# Reshaping a minibinder for TsaE

The surface covered by this 80-residue minibinder combined a hydrophobic helical patch with acidic side chains on nearby loops and a strand. It belonged to TsaE, a tRNA threonylcarbamoyladenosine biosynthesis protein from Eubacteriales. All structures and binding changes here were computed, not observed in experiments.

Target: MTHSEKIRLSPDNRYSVVTRGVVETESLGRRLAALLRDNPSLPRYVALFGGLGAGKTSFVRGFVSELSTARVKSPTFVLVQEYPASPAPVFHFDMYRIEGEDDLYSVGYYDYLIKDGFILVEWSERIPWALPGERIEVAIKNDDVSSPDSRQISISLQKEDGYENTRT

Starting binder: QELSREEMEEILEELRREVDRFIEEGGGERRAIRSFKRSVRRIRSRMPRRSRREAARALAEYLKELGYEEYIPYVVLFLL

Predicted complex (target, then binder):
Amino acid sequence: MTHSEKIRLSPDNRYSVVTRGVVETESLGRRLAALLRDNPSLPRYVALFGGLGAGKTSFVRGFVSELSTARVKSPTFVLVQEYPASPAPVFHFDMYRIEGEDDLYSVGYYDYLIKDGFILVEWSERIPWALPGERIEVAIKNDDVSSPDSRQISISLQKEDGYENTRT
Amino acid sequence: QELSREEMEEILEELRREVDRFIEEGGGERRAIRSFKRSVRRIRSRMPRRSRREAARALAEYLKELGYEEYIPYVVLFLL
């Protein structure tokens, strides 16, 4: 990624890139924030996936820096951080310690979903039942052990098709 | 693309009827959840995205007033 190009989703609603180092991962976060700010038809919910040390917080820092001057802090024990931002605040969740629905209620998660804002959720794989049907998914991996600063990042727009998918 | 005020009020009225039906059918019952999801998703398909958040907010307040706050996640997740 050698310059600031706009993210263009494929006809399958996907975009993939390799970043090399924190600066490029932060730059990608900034570009996603710009895309969502400039395209109100896209969801402002971003579900982040990836293991420990994958670069989720670096991505979040980049995203927030496009909309705000606030410093990004890990939402360790508080579970959610709010960053004043333009055109709307950013609500940053870390679900690593979430064990179930009661924990989501305790943090007011569903109240945040209906506020005007951008929602970033680290460790979204912990709350698959609580992800909204339309969302941006960002998956960050490092599958190349010979390039420890490389990240394979995929960005996709998820839409549920509306038919039931639980046959019991 | 934008809903008129009258169109939005008609959609909210439809959604309130589906919420009432959901409550009558037992709310948290699996069959009631499945039926509610299908109906809400059909109505959602007629709404631009910015209208969906407003509808979710209105229905969340409706559920709070009725004392059914435990059903708010279904409205939020199925509309958004």

Each trial altered the reference, meaning the best design so far, initially the starting binder. Residues numbered above 80 are the target's, and lower numbers are the binder's unless marked otherwise.

## 1. Lys64Asp

Lys64, in helix 3, had no steady target contact. In the Lys64Asp variant, predicted binding was about as strong as in the reference, which stayed. Aspartate found no partner either, and a new Lys37 salt bridge to Glu160 brought no evident benefit.

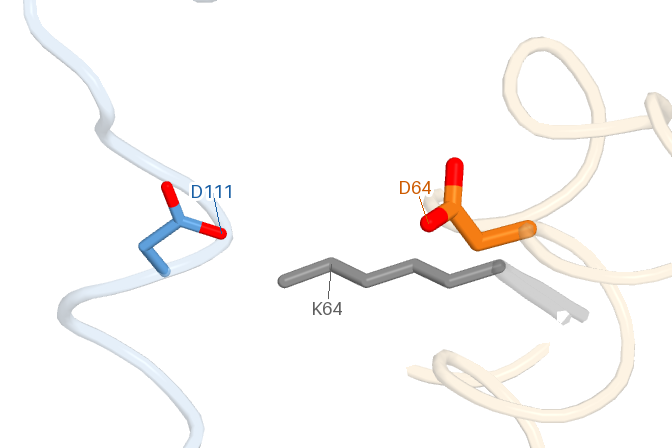
Lys64Asp near Asp111, with the old side chain gray, the new one orange and target residues blue. Throughout, dashed lines are the polar contacts of just the one model drawn; the discussion ignores those that don't recur across predictions.

## 2. Arg30Glu + Arg49Asp + Pro73Ile + Leu80Lys

Arg49 formed a salt bridge with Glu134, Pro73 rested against Tyr105 and Tyr110, and Leu80 against Leu113, while Arg30 lacked a partner. The variant's predicted affinity sank far below the reference's. No reliable binding arrangement emerged, so no single substitution could be blamed.

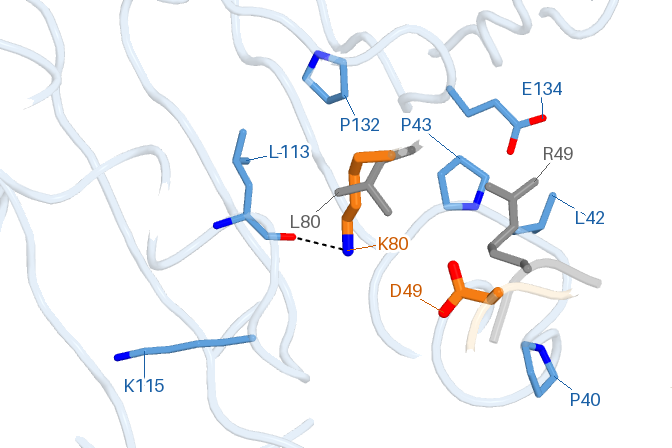
Leu80Lys and Arg49Asp with target Leu42, Leu113 and Glu134.

## 3. Arg41Tyr

Arg41, in helix 2, formed a salt bridge with Glu160. Arg41Tyr improved predicted affinity and was carried forward. Tyrosine hydrogen-bonded to Glu160 and lay along Glu160, Asp161 and Gly162, suggesting that a flat ring suited this loop better than a flexible cation. Lys37 and Arg44 also gained bonds to Glu160.

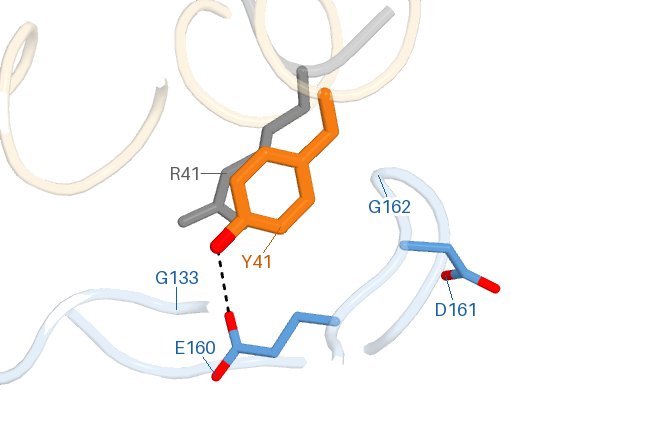
Arg41Tyr beside Glu160, Asp161 and Gly162.

## 4. Arg49Glu

Arg49, in helix 3, paired with Glu134 and contacted target Ser41, Leu42 and Pro43. In silico, the variant's affinity declined relative to the reference. Glutamate kept none of these contacts, and Arg53 lost its bridge to Asp116. The acidic neighborhood probably repelled another negative charge.

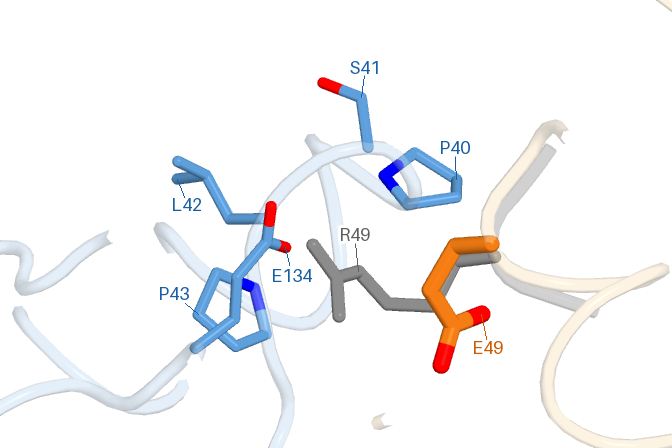
Arg49Glu with target Ser41, Leu42, Pro43 and Glu134.

## 5. Arg38Lys + Tyr41Arg + Ala56Thr + Glu70Asn

Arg38 and Tyr41 lay against the Glu160 loop, Ala56 grazed Ile114, and Glu70 grazed Tyr105. In this variant, modelled binding was weaker than in the reference. Thr56 and Asn70 made firmer contacts, but positions 38 and 41 covered less of the loop and Arg44 lost its bonds, which may have outweighed those gains.

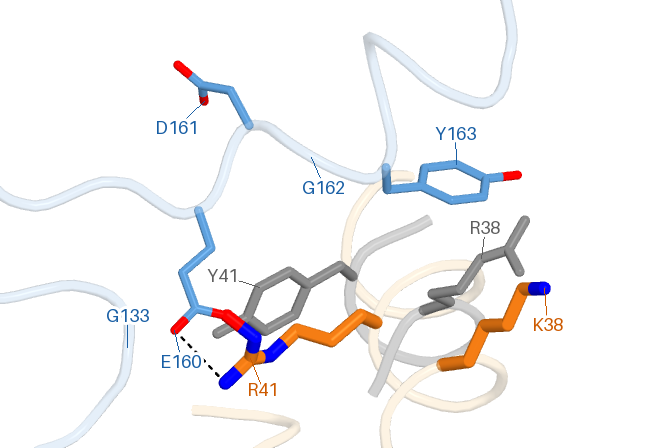
Tyr41Arg and Arg38Lys along the loop from Glu160 to Tyr163.

## 6. Arg30Glu + Arg38Thr + Arg57Asn + Pro73Ile

Arg38 touched Gly162, Arg57 bonded to Ile114's backbone, and Pro73 met Tyr105 and Tyr110. Arg30 was free. Predicted affinity fell far below the reference's, and the binder could not be placed reliably. Both Pro73Ile variants had now fared badly, hinting that the compact proline mattered, though neither isolated it.

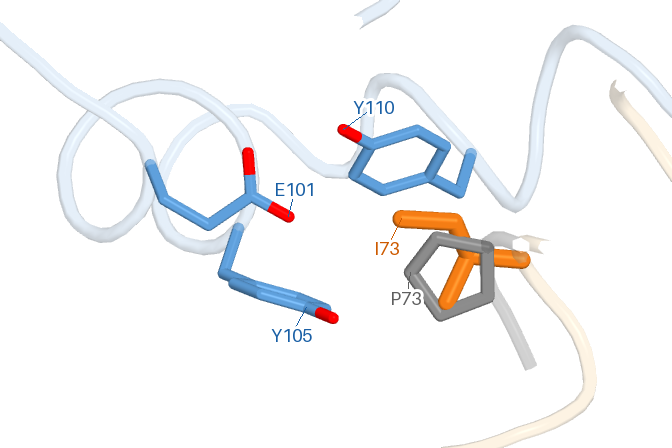
Pro73Ile with Glu101, Tyr105 and Tyr110.

## 7. Arg44Met + Arg53Lys + Ala56Glu + Glu69Lys

Arg44 bridged to Glu134 and Arg53 to Asp116, while Ala56 brushed Ile114 and Glu69 brushed Tyr105. Together, the substitutions greatly weakened predicted affinity. Without a dependable complex, the removal of positive charge near Glu134 was only a possible explanation.

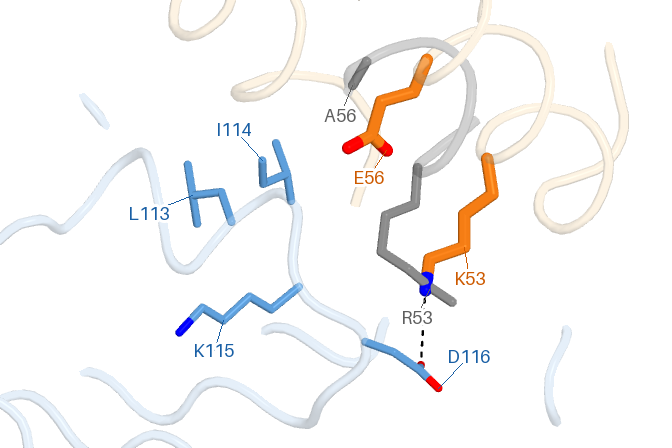
Arg53Lys and Ala56Glu beside Ile114, Lys115 and Asp116.

## 8. Arg30Glu + Arg44Lys

In helix 2, Arg30 had no partner, whereas Arg44 held Glu134 and the Glu160 backbone. In silico, affinity improved over the reference, and both substitutions were kept. Lys44 retained only the Glu134 salt bridge and Glu30 made no steady contact, so the contacts did not explain the gain.

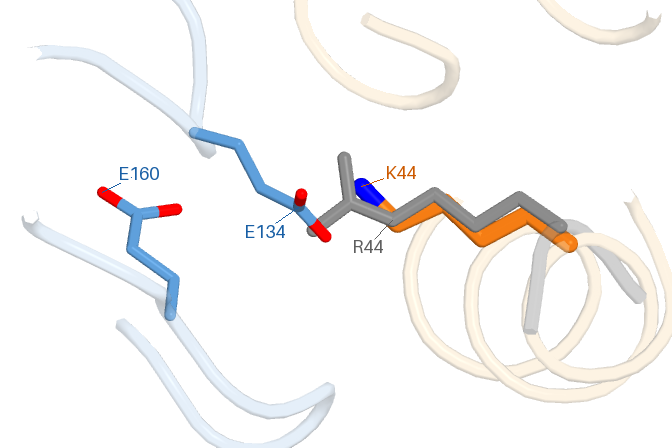
Arg44Lys with Glu134 and Glu160.

## 9. Glu30Asp + Arg38Glu + Tyr74Trp + Leu80Phe

Arg38 skimmed Gly162 and Tyr163, Leu80 leaned on Leu113, and the other two were unengaged. In this variant, predicted binding was far weaker than in the reference. Phe80 traded Leu113 packing for a backbone bond to Glu134, Glu38 made no contact, and Lys37 lost Glu160. Extra negative charge near that acidic loop may have contributed.

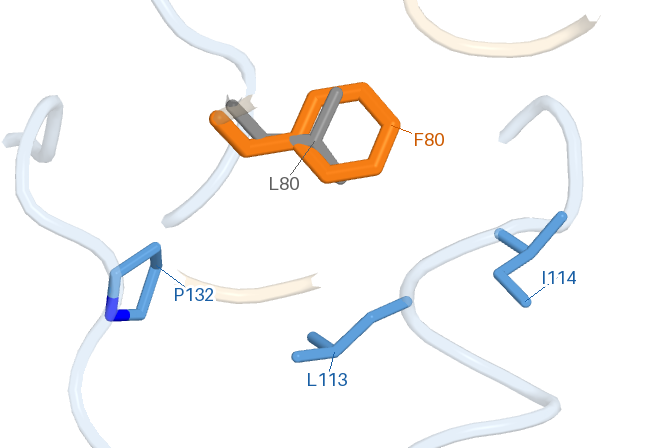
Leu80Phe with Leu113, Ile114 and Pro132.

## 10. Tyr41Arg + Lys44Arg + Lys64Arg + Tyr68Arg

Tyr41 covered the Glu160 loop, Lys44 paired with Glu134, Lys64 grazed Asp111, and Tyr68 was free. The variant's expected affinity dropped below the reference's. Arg41 bridged to Glu160 and Arg64 to Asp111, but reduced loop coverage and the lost Glu134 bridge probably cost more.

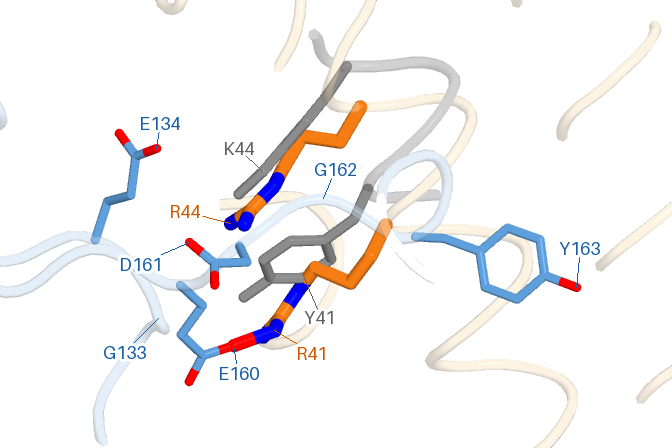
Tyr41Arg and Lys44Arg with Glu134, Glu160 and Asp161.

## 11. Asp20Glu + Arg21Glu + Tyr41Arg + Ser45Arg

Of these four residues, only Tyr41 engaged the target, at the Glu160 loop. The combination weakened predicted affinity. Arg41 merely brushed Asp161, Lys37 lost its bridge, and the other three remained unengaged, making the missing tyrosine the likeliest cause.

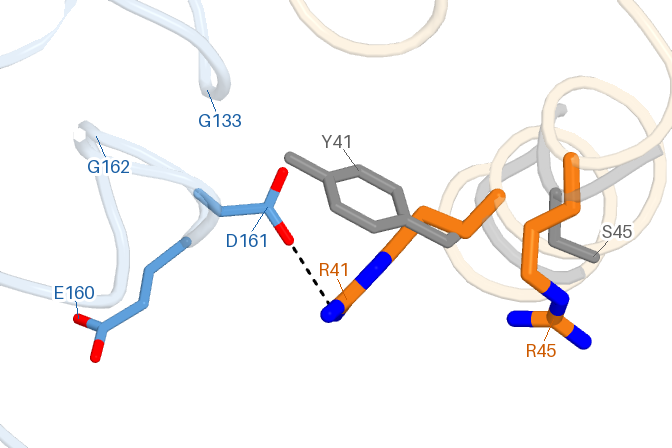
Tyr41Arg and Ser45Arg near Glu160, Asp161 and Gly162.

## 12. Ser45Arg

Ser45, in helix 2, had no lasting target contact. In silico, the variant's affinity was on par with the reference, which stayed. Arginine only just reached Tyr163, apparently too lightly to matter.

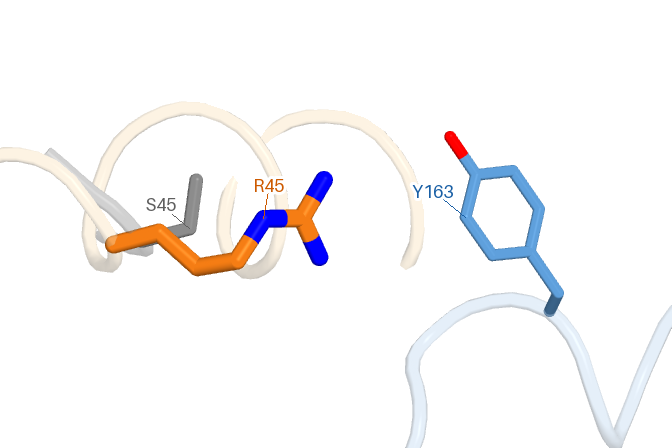
Ser45Arg near Tyr163.

## 13. Glu69Asp + Val76Ile

In helix 4, Glu69 grazed Tyr105 and Val76 sat against Leu113 and Ile114. In this variant, computed binding was about as strong as in the reference, and neither substitution was kept. Asp69 lost contact while Ile76 also reached Tyr110, suggesting room for a slightly larger hydrophobic group.

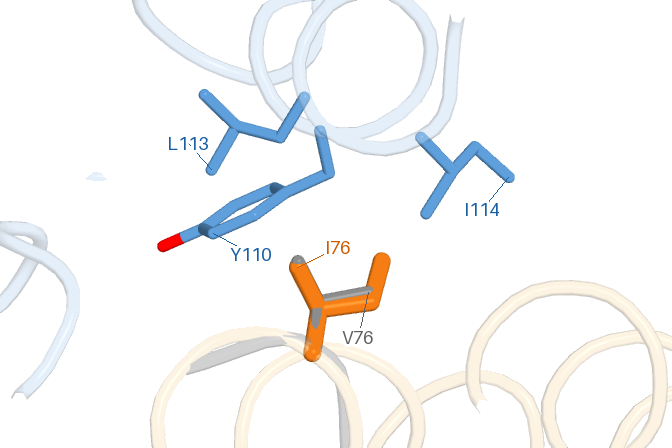
Val76Ile against Tyr110, Leu113 and Ile114.

## 14. Leu77Glu

Leu77, in helix 4, nestled among Tyr110, Ala130 and Pro132, its backbone bonded to Gly133. Predicted affinity sank far below the reference's, and no credible complex emerged. Burying a carboxylate in this largely nonpolar site would probably strip away its water without compensation.

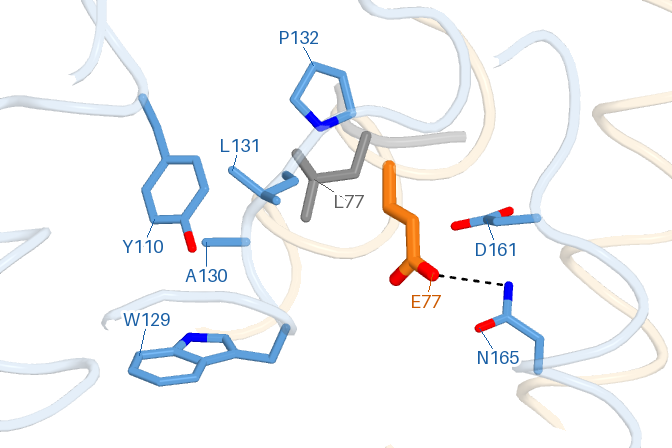
Leu77Glu with Tyr110, Ala130 and Pro132.

## 15. Gln1Ser + Ser45Arg + Arg53His + Leu80Ile

Arg53 touched Ile114 and bridged to Asp116, Leu80 rested on Leu113, and Gln1 and Ser45 were free. The set improved predicted affinity and became the reference.

His53 hydrogen-bonded to the backbones of Leu113, Ile114 and Asp116, and to the Asp116 side chain. Arg45 bonded to Asp161's backbone, Ile80 made only light contacts, and Arg49 shifted toward target Pro40 and target Arg44. Histidine plausibly suited the backbone groups exposed at the target helix's end, but it was never tested alone.

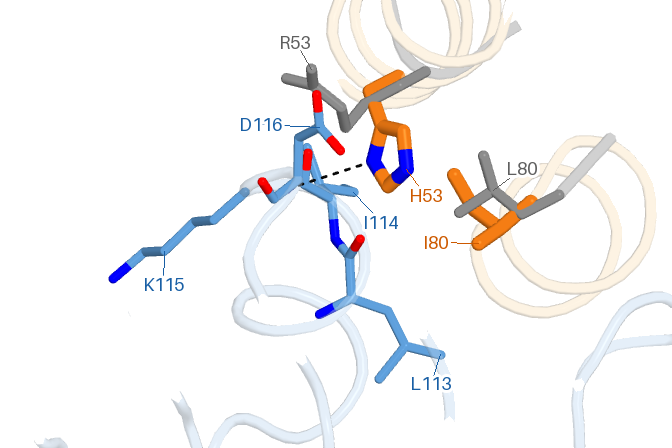
Arg53His and Leu80Ile with Leu113, Ile114 and Asp116.

## 16. Arg50Tyr + Leu77Phe

Arg50 brushed Asp116, and Leu77 occupied its site among Tyr110, Ala130 and Pro132. In silico, affinity declined steeply relative to the reference, with no trustworthy placement of the binder. Phenylalanine may have been too bulky for the site, although Tyr50 could have contributed.

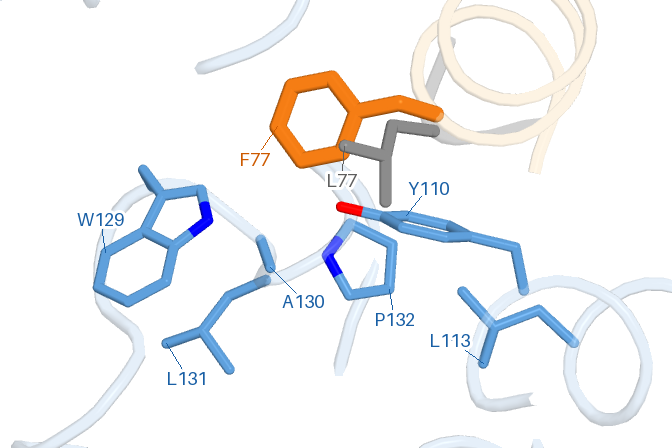
Leu77Phe with Tyr110, Leu113, Ala130 and Pro132.

## 17. Glu10Arg

Glu10, in helix 1, lay away from the target. In the Glu10Arg variant, predicted binding roughly matched the reference, which stayed. Arginine made no contact either, consistent with a position outside the interface.

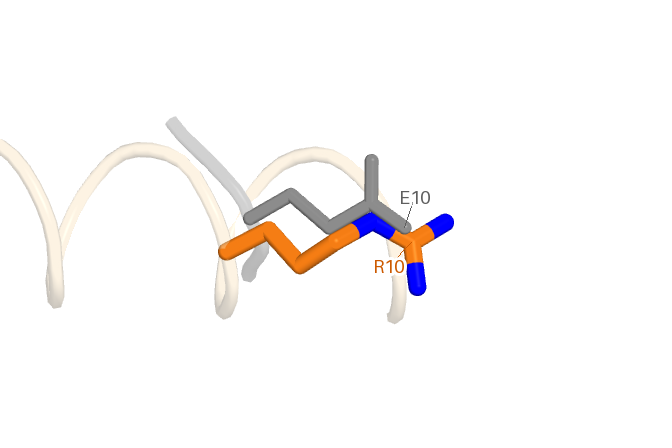
Glu10Arg, with no target residue close enough to draw.

## 18. Arg50Gln + Arg57Gln + Ala60Gly + Ile80Val

Arg57 pressed against Ile114. Arg50 lightly touched Asp116, as Ala60 did Ile114, and Ile80 skimmed Leu113, Pro132 and Glu134. Predicted affinity fell below the reference's. Both glutamines preserved their contacts, but Gly60 and Val80 touched less, and His53 lost its hydrogen bonds to Asp116. Glycine may also have loosened helix 3.

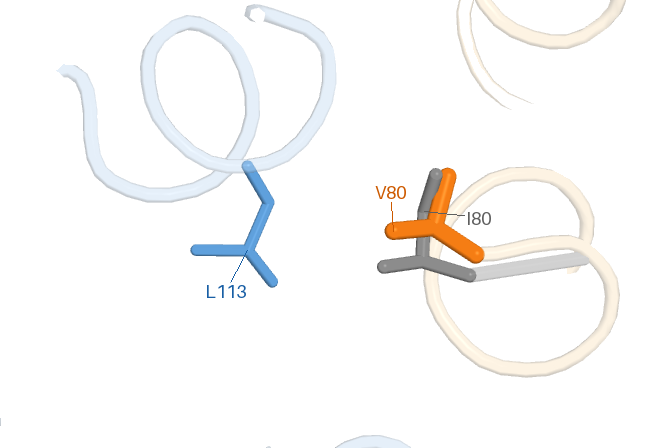
Ile80Val beside Leu113.

## What the predictions favor

The best design came from trial 15 and carried Gln1Ser + Arg30Glu + Arg41Tyr + Arg44Lys + Ser45Arg + Arg53His + Leu80Ile. Its interface was confidently modelled, and its predicted binding was far better than the starting binder's.

Final binder: SELSREEMEEILEELRREVDRFIEEGGGEERAIRSFKRSVYRIKRRMPRRSRHEAARALAEYLKELGYEEYIPYVVLFLI

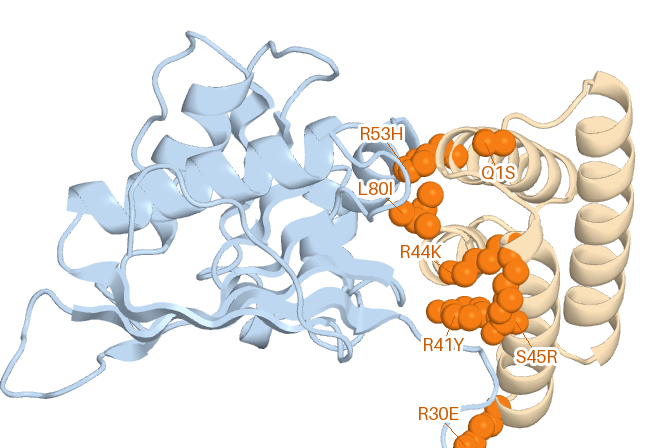
The final complex, with the target pale blue, the binder pale orange and substituted side chains as orange spheres.

The predictions favored modestly sized nonpolar side chains on helix 4: Pro73 against Tyr105 and Tyr110, valine or isoleucine at 76 against Leu113 and Ile114, and Leu77 among Tyr110, Ala130 and Pro132.

Around that core, they favored positive charges facing the target's acids, with Lys37 at Glu160, Lys44 and Arg52 at Glu134, and Arg49 finally at Asp116. Hydrogen-bonding rings also featured: Tyr41 along the Glu160 loop and, less certainly, His53 beside Asp116.

The clearest things to avoid were acidic side chains at 49 and 77. Restoring arginine at 41, or placing isoleucine at 73 or phenylalanine at 77, also accompanied predicted losses, though always alongside other substitutions.